The target is a putative hydrolase from Streptococcus.

Target sequence: MKILQEARDFVYAELKDEMSGHDWWHIVRVTNIAVEIAKQERADVFICELAALLHDIADGKLNESEEVGLQKVEQWLQNHQASEAEIAHVLEIVSTMSFKGDHQQKNISTLEGKIVQDADRLERLE

Starting minibinder sequence: QKEDKIRLAKKIDKLFRELGVDDEEIKKEFKEGKKEFKEEAKNNEKDNKGFVKLIRIAAKLLREKQ

The two are predicted to dock like this:
């Protein structure tokens, strides 16, 4: 639970000035949607919430590259004592969500990853 | 929040109509999801079975159309 509040504080600080706060409210809505789905489908709510919170940190607009952004997420998780398994899972989810450009999609291998991706795609409608 | 769910459900309904789905089983499932969501929203239910069903159907259709 403490790591989730720390993630909220971290992401808010990173995104609050972008688009007059619109990026932060996107995160809030995606996270709420992902948590609702995870509860209904009995997925790992913690992984879904954590990945949803962090998913835009890796965005190239905030970093020199997506890879630098993913390293930032990894380092943050390590510094906040997420387990190796949790870090690997969250990074898999975040990396597949930060896909840019064309029709190619990376296959998401976990229920939690599909949940967060679905929440993000649907929140972005219109 | 309830208002956010209703807003998203309306967007999903619009998307579903625009996609022109002709699979009768999918159309039936979507209609039942909408009915379930309406009851959940009306009764302020914590169970989100209908809401989740709508989201998962829409997401699947978007993946198939890409």
């Amino acid at each position: 639970m403490k790591i989730l509040q720390e993630a909220r504080d971290f992401v808010y600080a990173e995104l609050k000035d972008e688009m007059s706060g619109h990026d932060w409210w996107h995160i809030v809505r995606v996270t709420n949607i992902a948590v609702e789905i995870a509860k209904q489908e009995r997925a790992d709510v913690f992984i879904c919430e954590l990945a949803a919170l962090l998913h835009d940190i890796a965005d190239g607009k905030l970093n020199e590259s997506e890879e630098v952004g993913l390293q930032k997420v990894e380092q943050w998780l390590q510094n906040h004592q997420a387990s190796e398994a949790e870090i690997a899972h969250v990074l898999e989810i975040v990396s597949t969500m930060s896909f840019k450009g064309d029709h190619q999609q990376k296959n998401i291998s976990t229920l939690e990853g599909k949940i967060v991706q679905d929440a993000d795609r649907l929140e972005r409608l219109e | 929040q309830k208002e956010d769910k209703i807003r998203l459900a309306k967007k999903i309904d619009k998307l579903f109509r625009e996609l022109g789905v002709d699979d009768e089983e999918i159309k039936k499932e979507f209609k039942e999801g909408k009915k379930e969501f309406k009851e959940e929203a009306k009764n302020n239910e914590k169970d989100n079975k209908g809401f989740v069903k709508l989201i998962r159907i829409a997401a699947k259709l978007l993946r198939e159309k890409q």

All structures and binding outcomes here are computed predictions, not measurements.

How does mutating the binder with Lys5→Arg + Leu15→Ile affect its affinity for the target?

Predicted affinity decreases, so the starting design remains the running best. Lys5 forms a salt bridge with target Glu36, whereas arginine, despite its matching charge, finds no lasting partner. Ile15 rests against target Leu125 as leucine does, making the lost bridge the likelier cause.

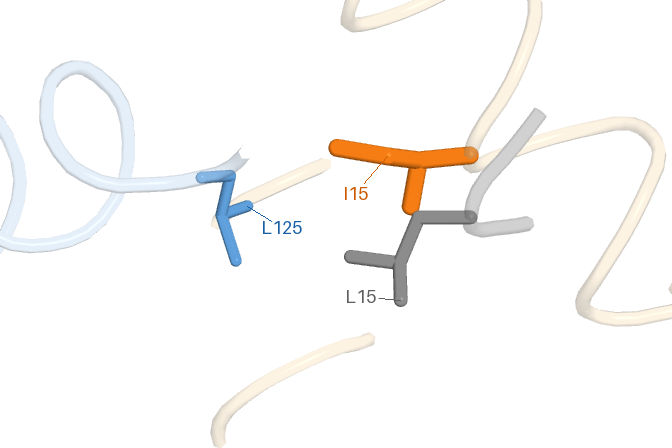
Leu15→Ile beside target Leu125, with the old side chain gray, the new one orange and the target's residues blue. Only one of the repeated predictions is pictured each time, with dashes for its possible hydrogen bonds; the text follows the consensus of the predictions, so the two can differ.

Is the Lys11→Asp + Arg63→Leu mutant worse at binding than the running best?

Yes, it is predicted to be far worse, with no reliable placement on the target. Lys11 normally lies against target Leu125 and Glu126 and hydrogen-bonds to the Leu125 backbone, while Arg63 pairs with target Asp118. Aspartate cannot donate that hydrogen bond and may repel Glu126.

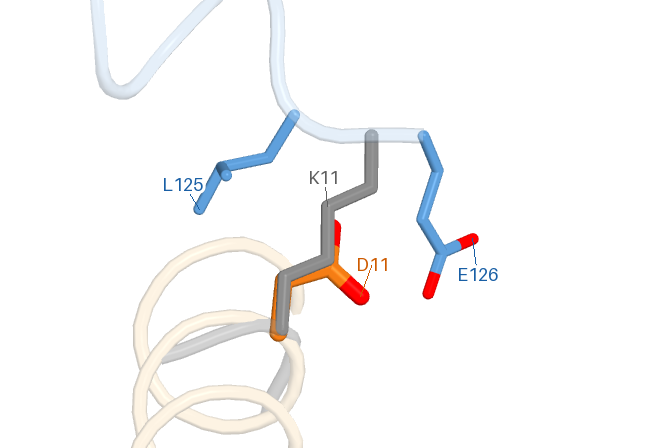
Lys11→Asp, overlaid on the earlier pose, near target Leu125 and Glu126.

Is Ile12→Phe + Asn48→Tyr a gain, a loss or a wash?

A predicted loss. Phe12 reaches target Leu122 and Leu125, which isoleucine only grazes, but binder Leu8 loses its contact with Leu122. Tyr48 also gives up asparagine's hydrogen bond to target Glu36. The added packing apparently fails to cover these costs.

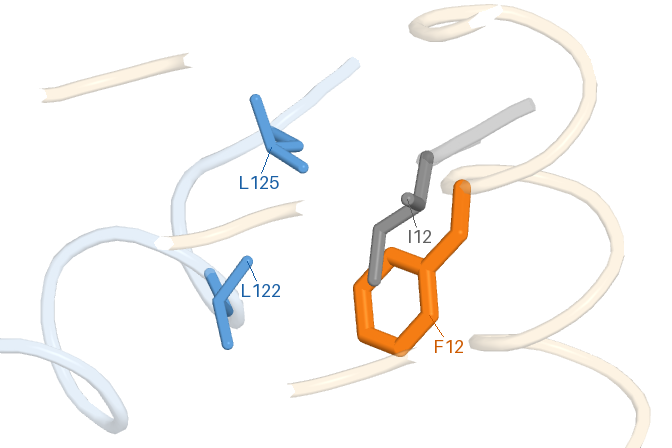
Ile12→Phe with target Leu122 and Leu125.

What does Arg63→Ser do to affinity?

It has no discernible effect in the prediction and is not kept. Serine loses the salt bridge to target Asp118 and makes no stable contact of its own, suggesting that this bridge contributes little.

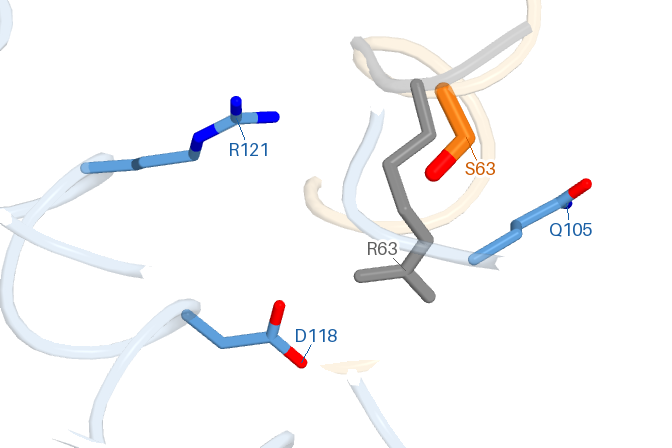
Arg63→Ser with target Gln105, Asp118 and Arg121.

Does Leu8→Ile + Arg56→Ser bind less well than the running best?

Yes, its modelled binding is worse. Ile8 keeps leucine's contact with target Ile33 but misses Leu122, and Ser56 loses arginine's salt bridges to target Glu41 and Asp118. Either the poorer nonpolar fit or the missing charge could be responsible.

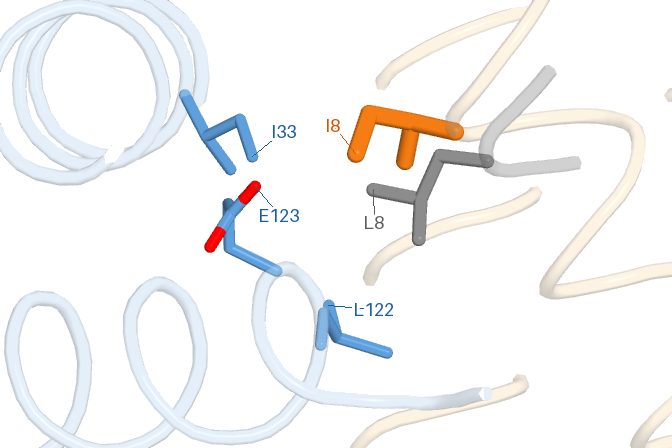
Leu8→Ile with target Ile33, Leu122 and Glu123.

What about Leu8→Ile + Ala58→Met: gain, loss or wash?

A large predicted loss, leaving no trustworthy pose. In the running best, Leu8 sits against target Ile33 and Leu122, and Ala58 just brushes Leu122. Methionine might crowd that patch, but there are no dependable contacts to confirm it.

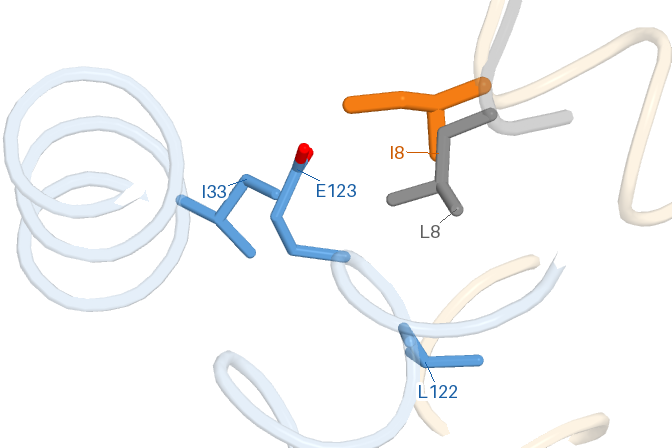
Leu8→Ile near target Ile33, Leu122 and Glu123.

How does affinity respond to Lys14→Asn + Val52→Lys?

Computed affinity decreases. Asn14 drops the salt bridge to target Glu126. Lys52 stays against target Gln40, adding a backbone hydrogen bond, but trades valine's nonpolar contact with target Ile37 for Glu36. The binder shifts, breaking its links from Asn48 to target Glu36 and from Ile55 to target Leu122, so the cost may be spread across the interface.

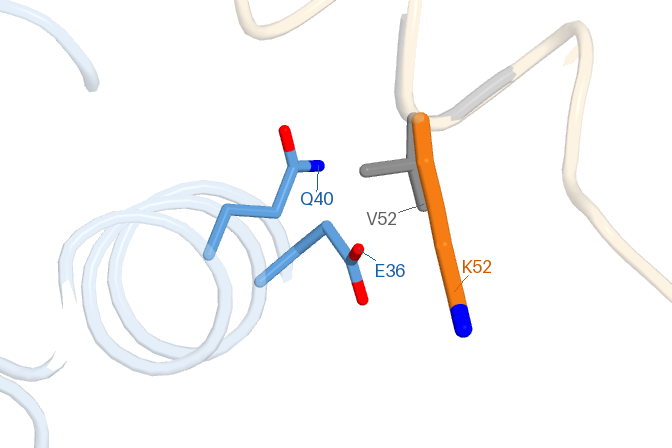
Val52→Lys near target Glu36 and Gln40, with the old binder overlaid on the new pose.

Is Leu8→Met + Ala58→Ile a weaker binder than the running best?

No, it is predicted to be equivalent, and the starting design stays. Flexible Met8 preserves the contacts with target Ile33 and Leu122 and reaches Glu123, while Ile58 meets Leu122 more fully than alanine does. Position 58 can evidently take some bulk, at least alongside Met8.

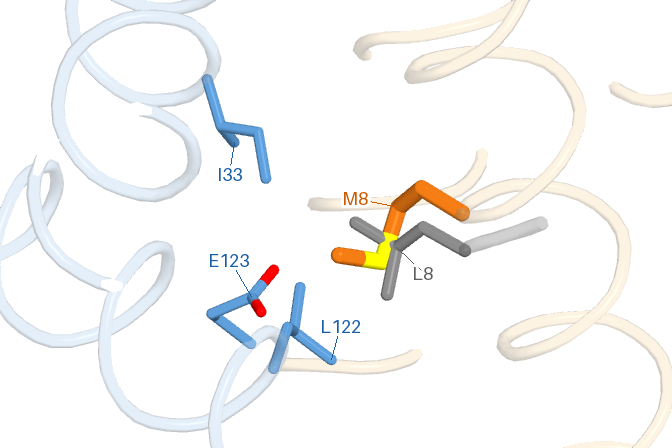
Leu8→Met with target Ile33, Leu122 and Glu123.

Does Ala59→Leu + Arg63→Tyr come out as a gain, a loss or a wash?

A predicted gain, and this mutant becomes the running best. Alanine touches only target Asp118, whereas Leu59 also reaches Leu122. Tyr63 replaces the salt bridge to Asp118 with a hydrogen bond and lies against target Arg121. Broader packing probably helps, though neither mutation can be credited alone.

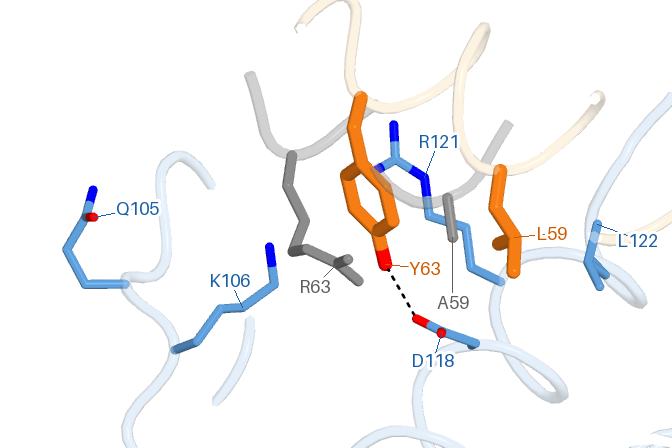
Ala59→Leu + Arg63→Tyr with target Asp118, Arg121 and Leu122.

What effect does Lys11→Gln + Lys14→Trp have on affinity?

Predicted affinity falls sharply, and no convincing pose emerges. Lys14 now only skims target Glu126, while Lys11 holds both that residue and target Leu125. Losing Lys11's reach and charge is a plausible cause, although the bulky tryptophan may also interfere.

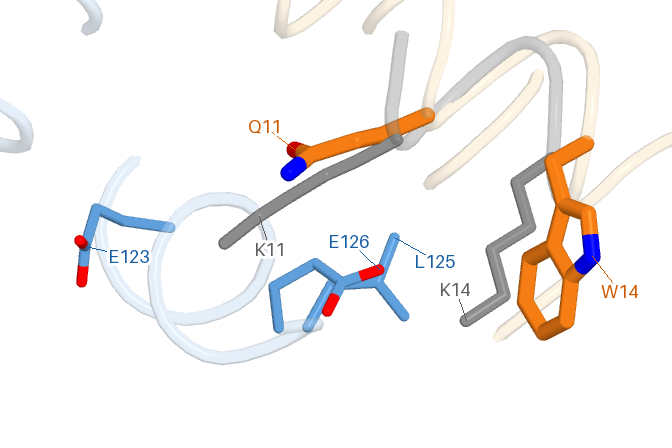
Lys11→Gln + Lys14→Trp with target Glu123, Leu125 and Glu126.

Is the Phe51→Tyr + Leu62→Met mutant worse at binding than the running best?

No, it is predicted to be better, and both mutations carry forward. Tyr51 meets target Glu36 as phenylalanine does, and Met62 keeps leucine's partners, target Arg121 and Leu125. Binder Tyr63 gains packing against target Asp118, while binder Lys5 loses its packing against Glu36. These small changes do not clearly explain the improvement.

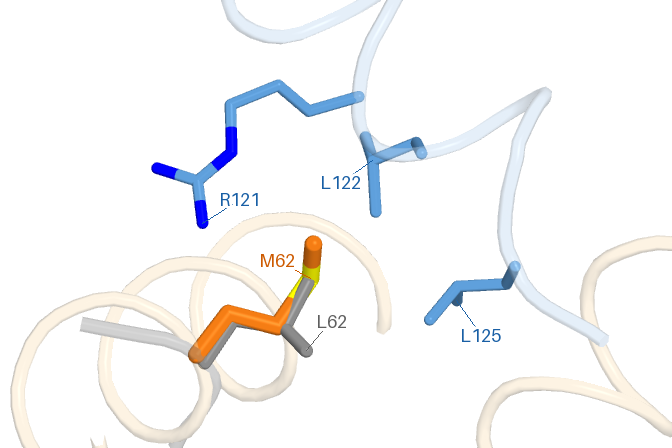
Leu62→Met with target Arg121, Leu122 and Leu125.

Gain, loss or wash for Gln1→Leu + Lys11→Leu?

A large predicted loss, with the binder's placement left uncertain. Gln1 hardly reaches target Asn32, so suspicion falls on position 11. Leucine is nonpolar and cannot supply lysine's hydrogen bond to the backbone of target Leu125.

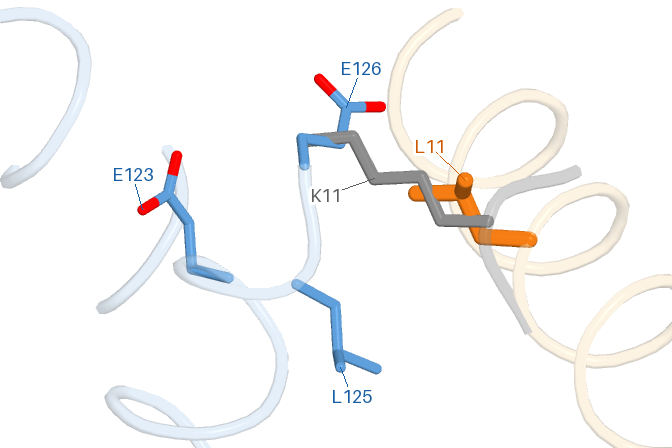
Lys11→Leu with target Glu123, Leu125 and Glu126.

How does Ile12→Trp + Met62→Gln change affinity?

Modelled affinity drops steeply, and no credible complex results. Ile12 only grazes target Leu125, while Met62 covers target Arg121 and Leu125. Tryptophan may be too large, or glutamine too polar for that surface, and this mutant cannot separate the two.

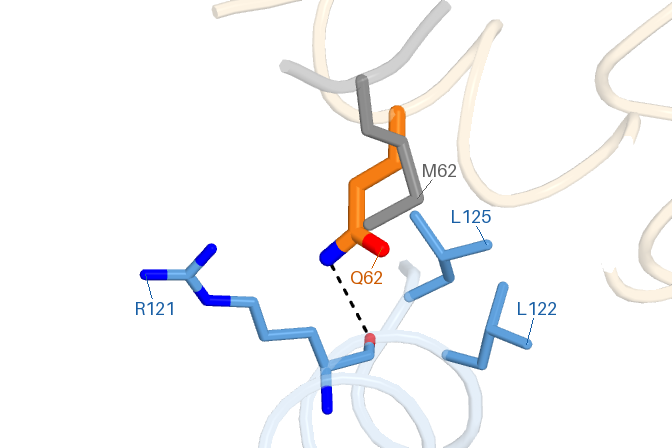
Met62→Gln with target Arg121, Leu122 and Leu125.

Does Arg7→Glu + Ile26→Leu weaken binding relative to the running best?

No, predicted binding is equivalent, and neither mutation is kept. Glu7 loses arginine's salt bridge to target Glu123 and its contact with target Arg29, but also removes a positive charge from beside Arg29. These effects may cancel. Position 26, on the binder's second helix, has no lasting target contact with either side chain.

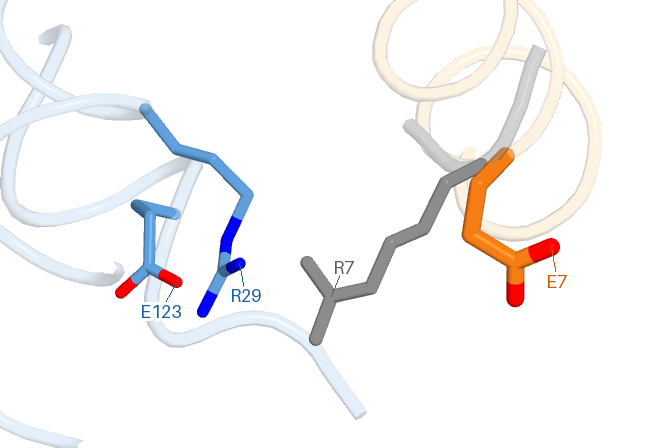
Arg7→Glu with target Arg29 and Glu123.

Is Lys49→Asn + Tyr63→Arg a gain, a loss or a wash?

A predicted wash, so the running best stands. Asn49 gives up only a glancing touch on target Gln40. Arg63 restores the salt bridge to target Asp118 in place of tyrosine's hydrogen bond and packing. The even trade hints that Leu59 mattered more in the earlier pairing with Tyr63.

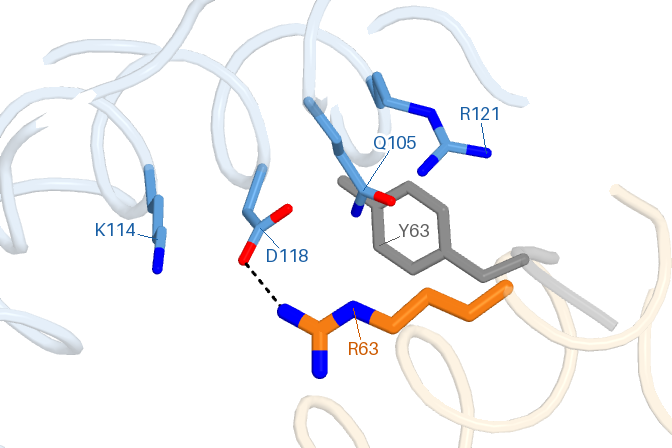
Tyr63→Arg with target Lys114, Asp118 and Arg121.

What does Val52→Tyr do to affinity?

Predicted affinity increases, making this the running best. Valine at this stage contacts only target Gln40, whereas tyrosine also lies against target Glu41 and hydrogen-bonds to it. The gain belongs to this one mutation, probably because the ring carries a hydroxyl within reach of the carboxylate.

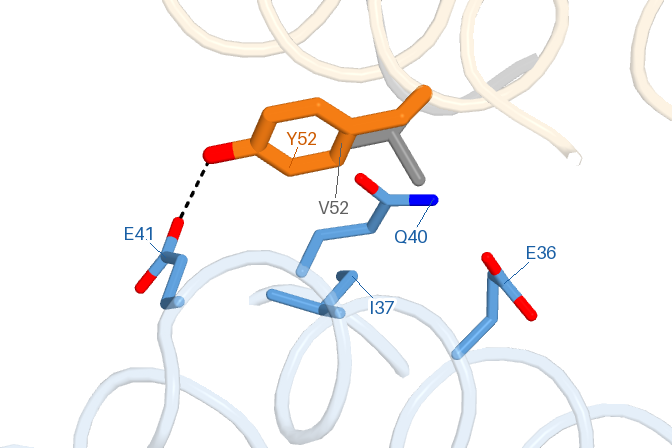
Val52→Tyr with target Glu36, Ile37, Gln40 and Glu41.

Is Tyr52→Met + Tyr63→Arg worse at binding than the running best?

No, it is computed to be equivalent, and both tyrosines stay. Met52 loses the hydrogen bond to target Glu41 but spreads across target Glu36, Ile37 and Gln40, so packing may substitute for that bond. Arg63 again pairs with target Asp118, though close to the target's positive Lys114.

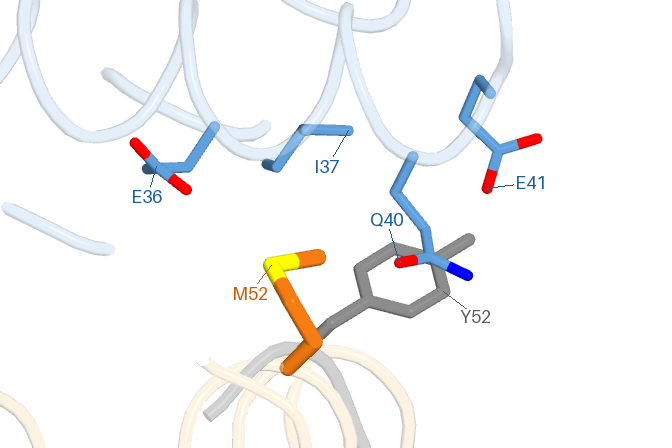
Tyr52→Met with target Glu36, Ile37, Gln40 and Glu41.

Which design comes out best overall?

The one carrying Phe51→Tyr + Val52→Tyr + Ala59→Leu + Leu62→Met + Arg63→Tyr, all on the binder's third helix. It is predicted to bind far better than the start, with a confidently modelled interface.

Final sequence: QKEDKIRLAKKIDKLFRELGVDDEEIKKEFKEGKKEFKEEAKNNEKDNKGYYKLIRIALKLMYEKQ

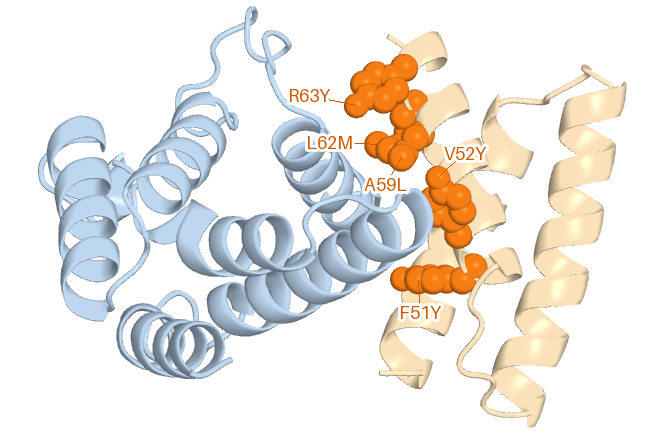
The final complex, with the target pale blue, the binder pale orange and side chains that differ from the start as orange spheres.

What does this target want from a binder?

The predictions favor sizeable nonpolar and aromatic side chains along the third helix. Binder Ile55, Leu59 and Met62 together cover target Ile37, Leu122 and Leu125, while Tyr51 rests on target Glu36. Position 52 suits a large uncharged residue, with tyrosine giving the only gain traced to a single mutation. Position 63, facing target Asp118, is more permissive.

Elsewhere, they favor leucine or methionine at binder position 8 against target Ile33 and Leu122, Lys11 bonding to the backbone of target Leu125, and Asn48 bonding to target Glu36.

Replacing Lys11 is the clearest thing to avoid, since every mutant lacking it is predicted to bind far worse. Aromatics at position 12, isoleucine at 8, lysine at 52, serine at 56 and glutamine at 62 also accompany predicted losses. Each of these warnings rests on paired mutations, so the individual blame remains an inference.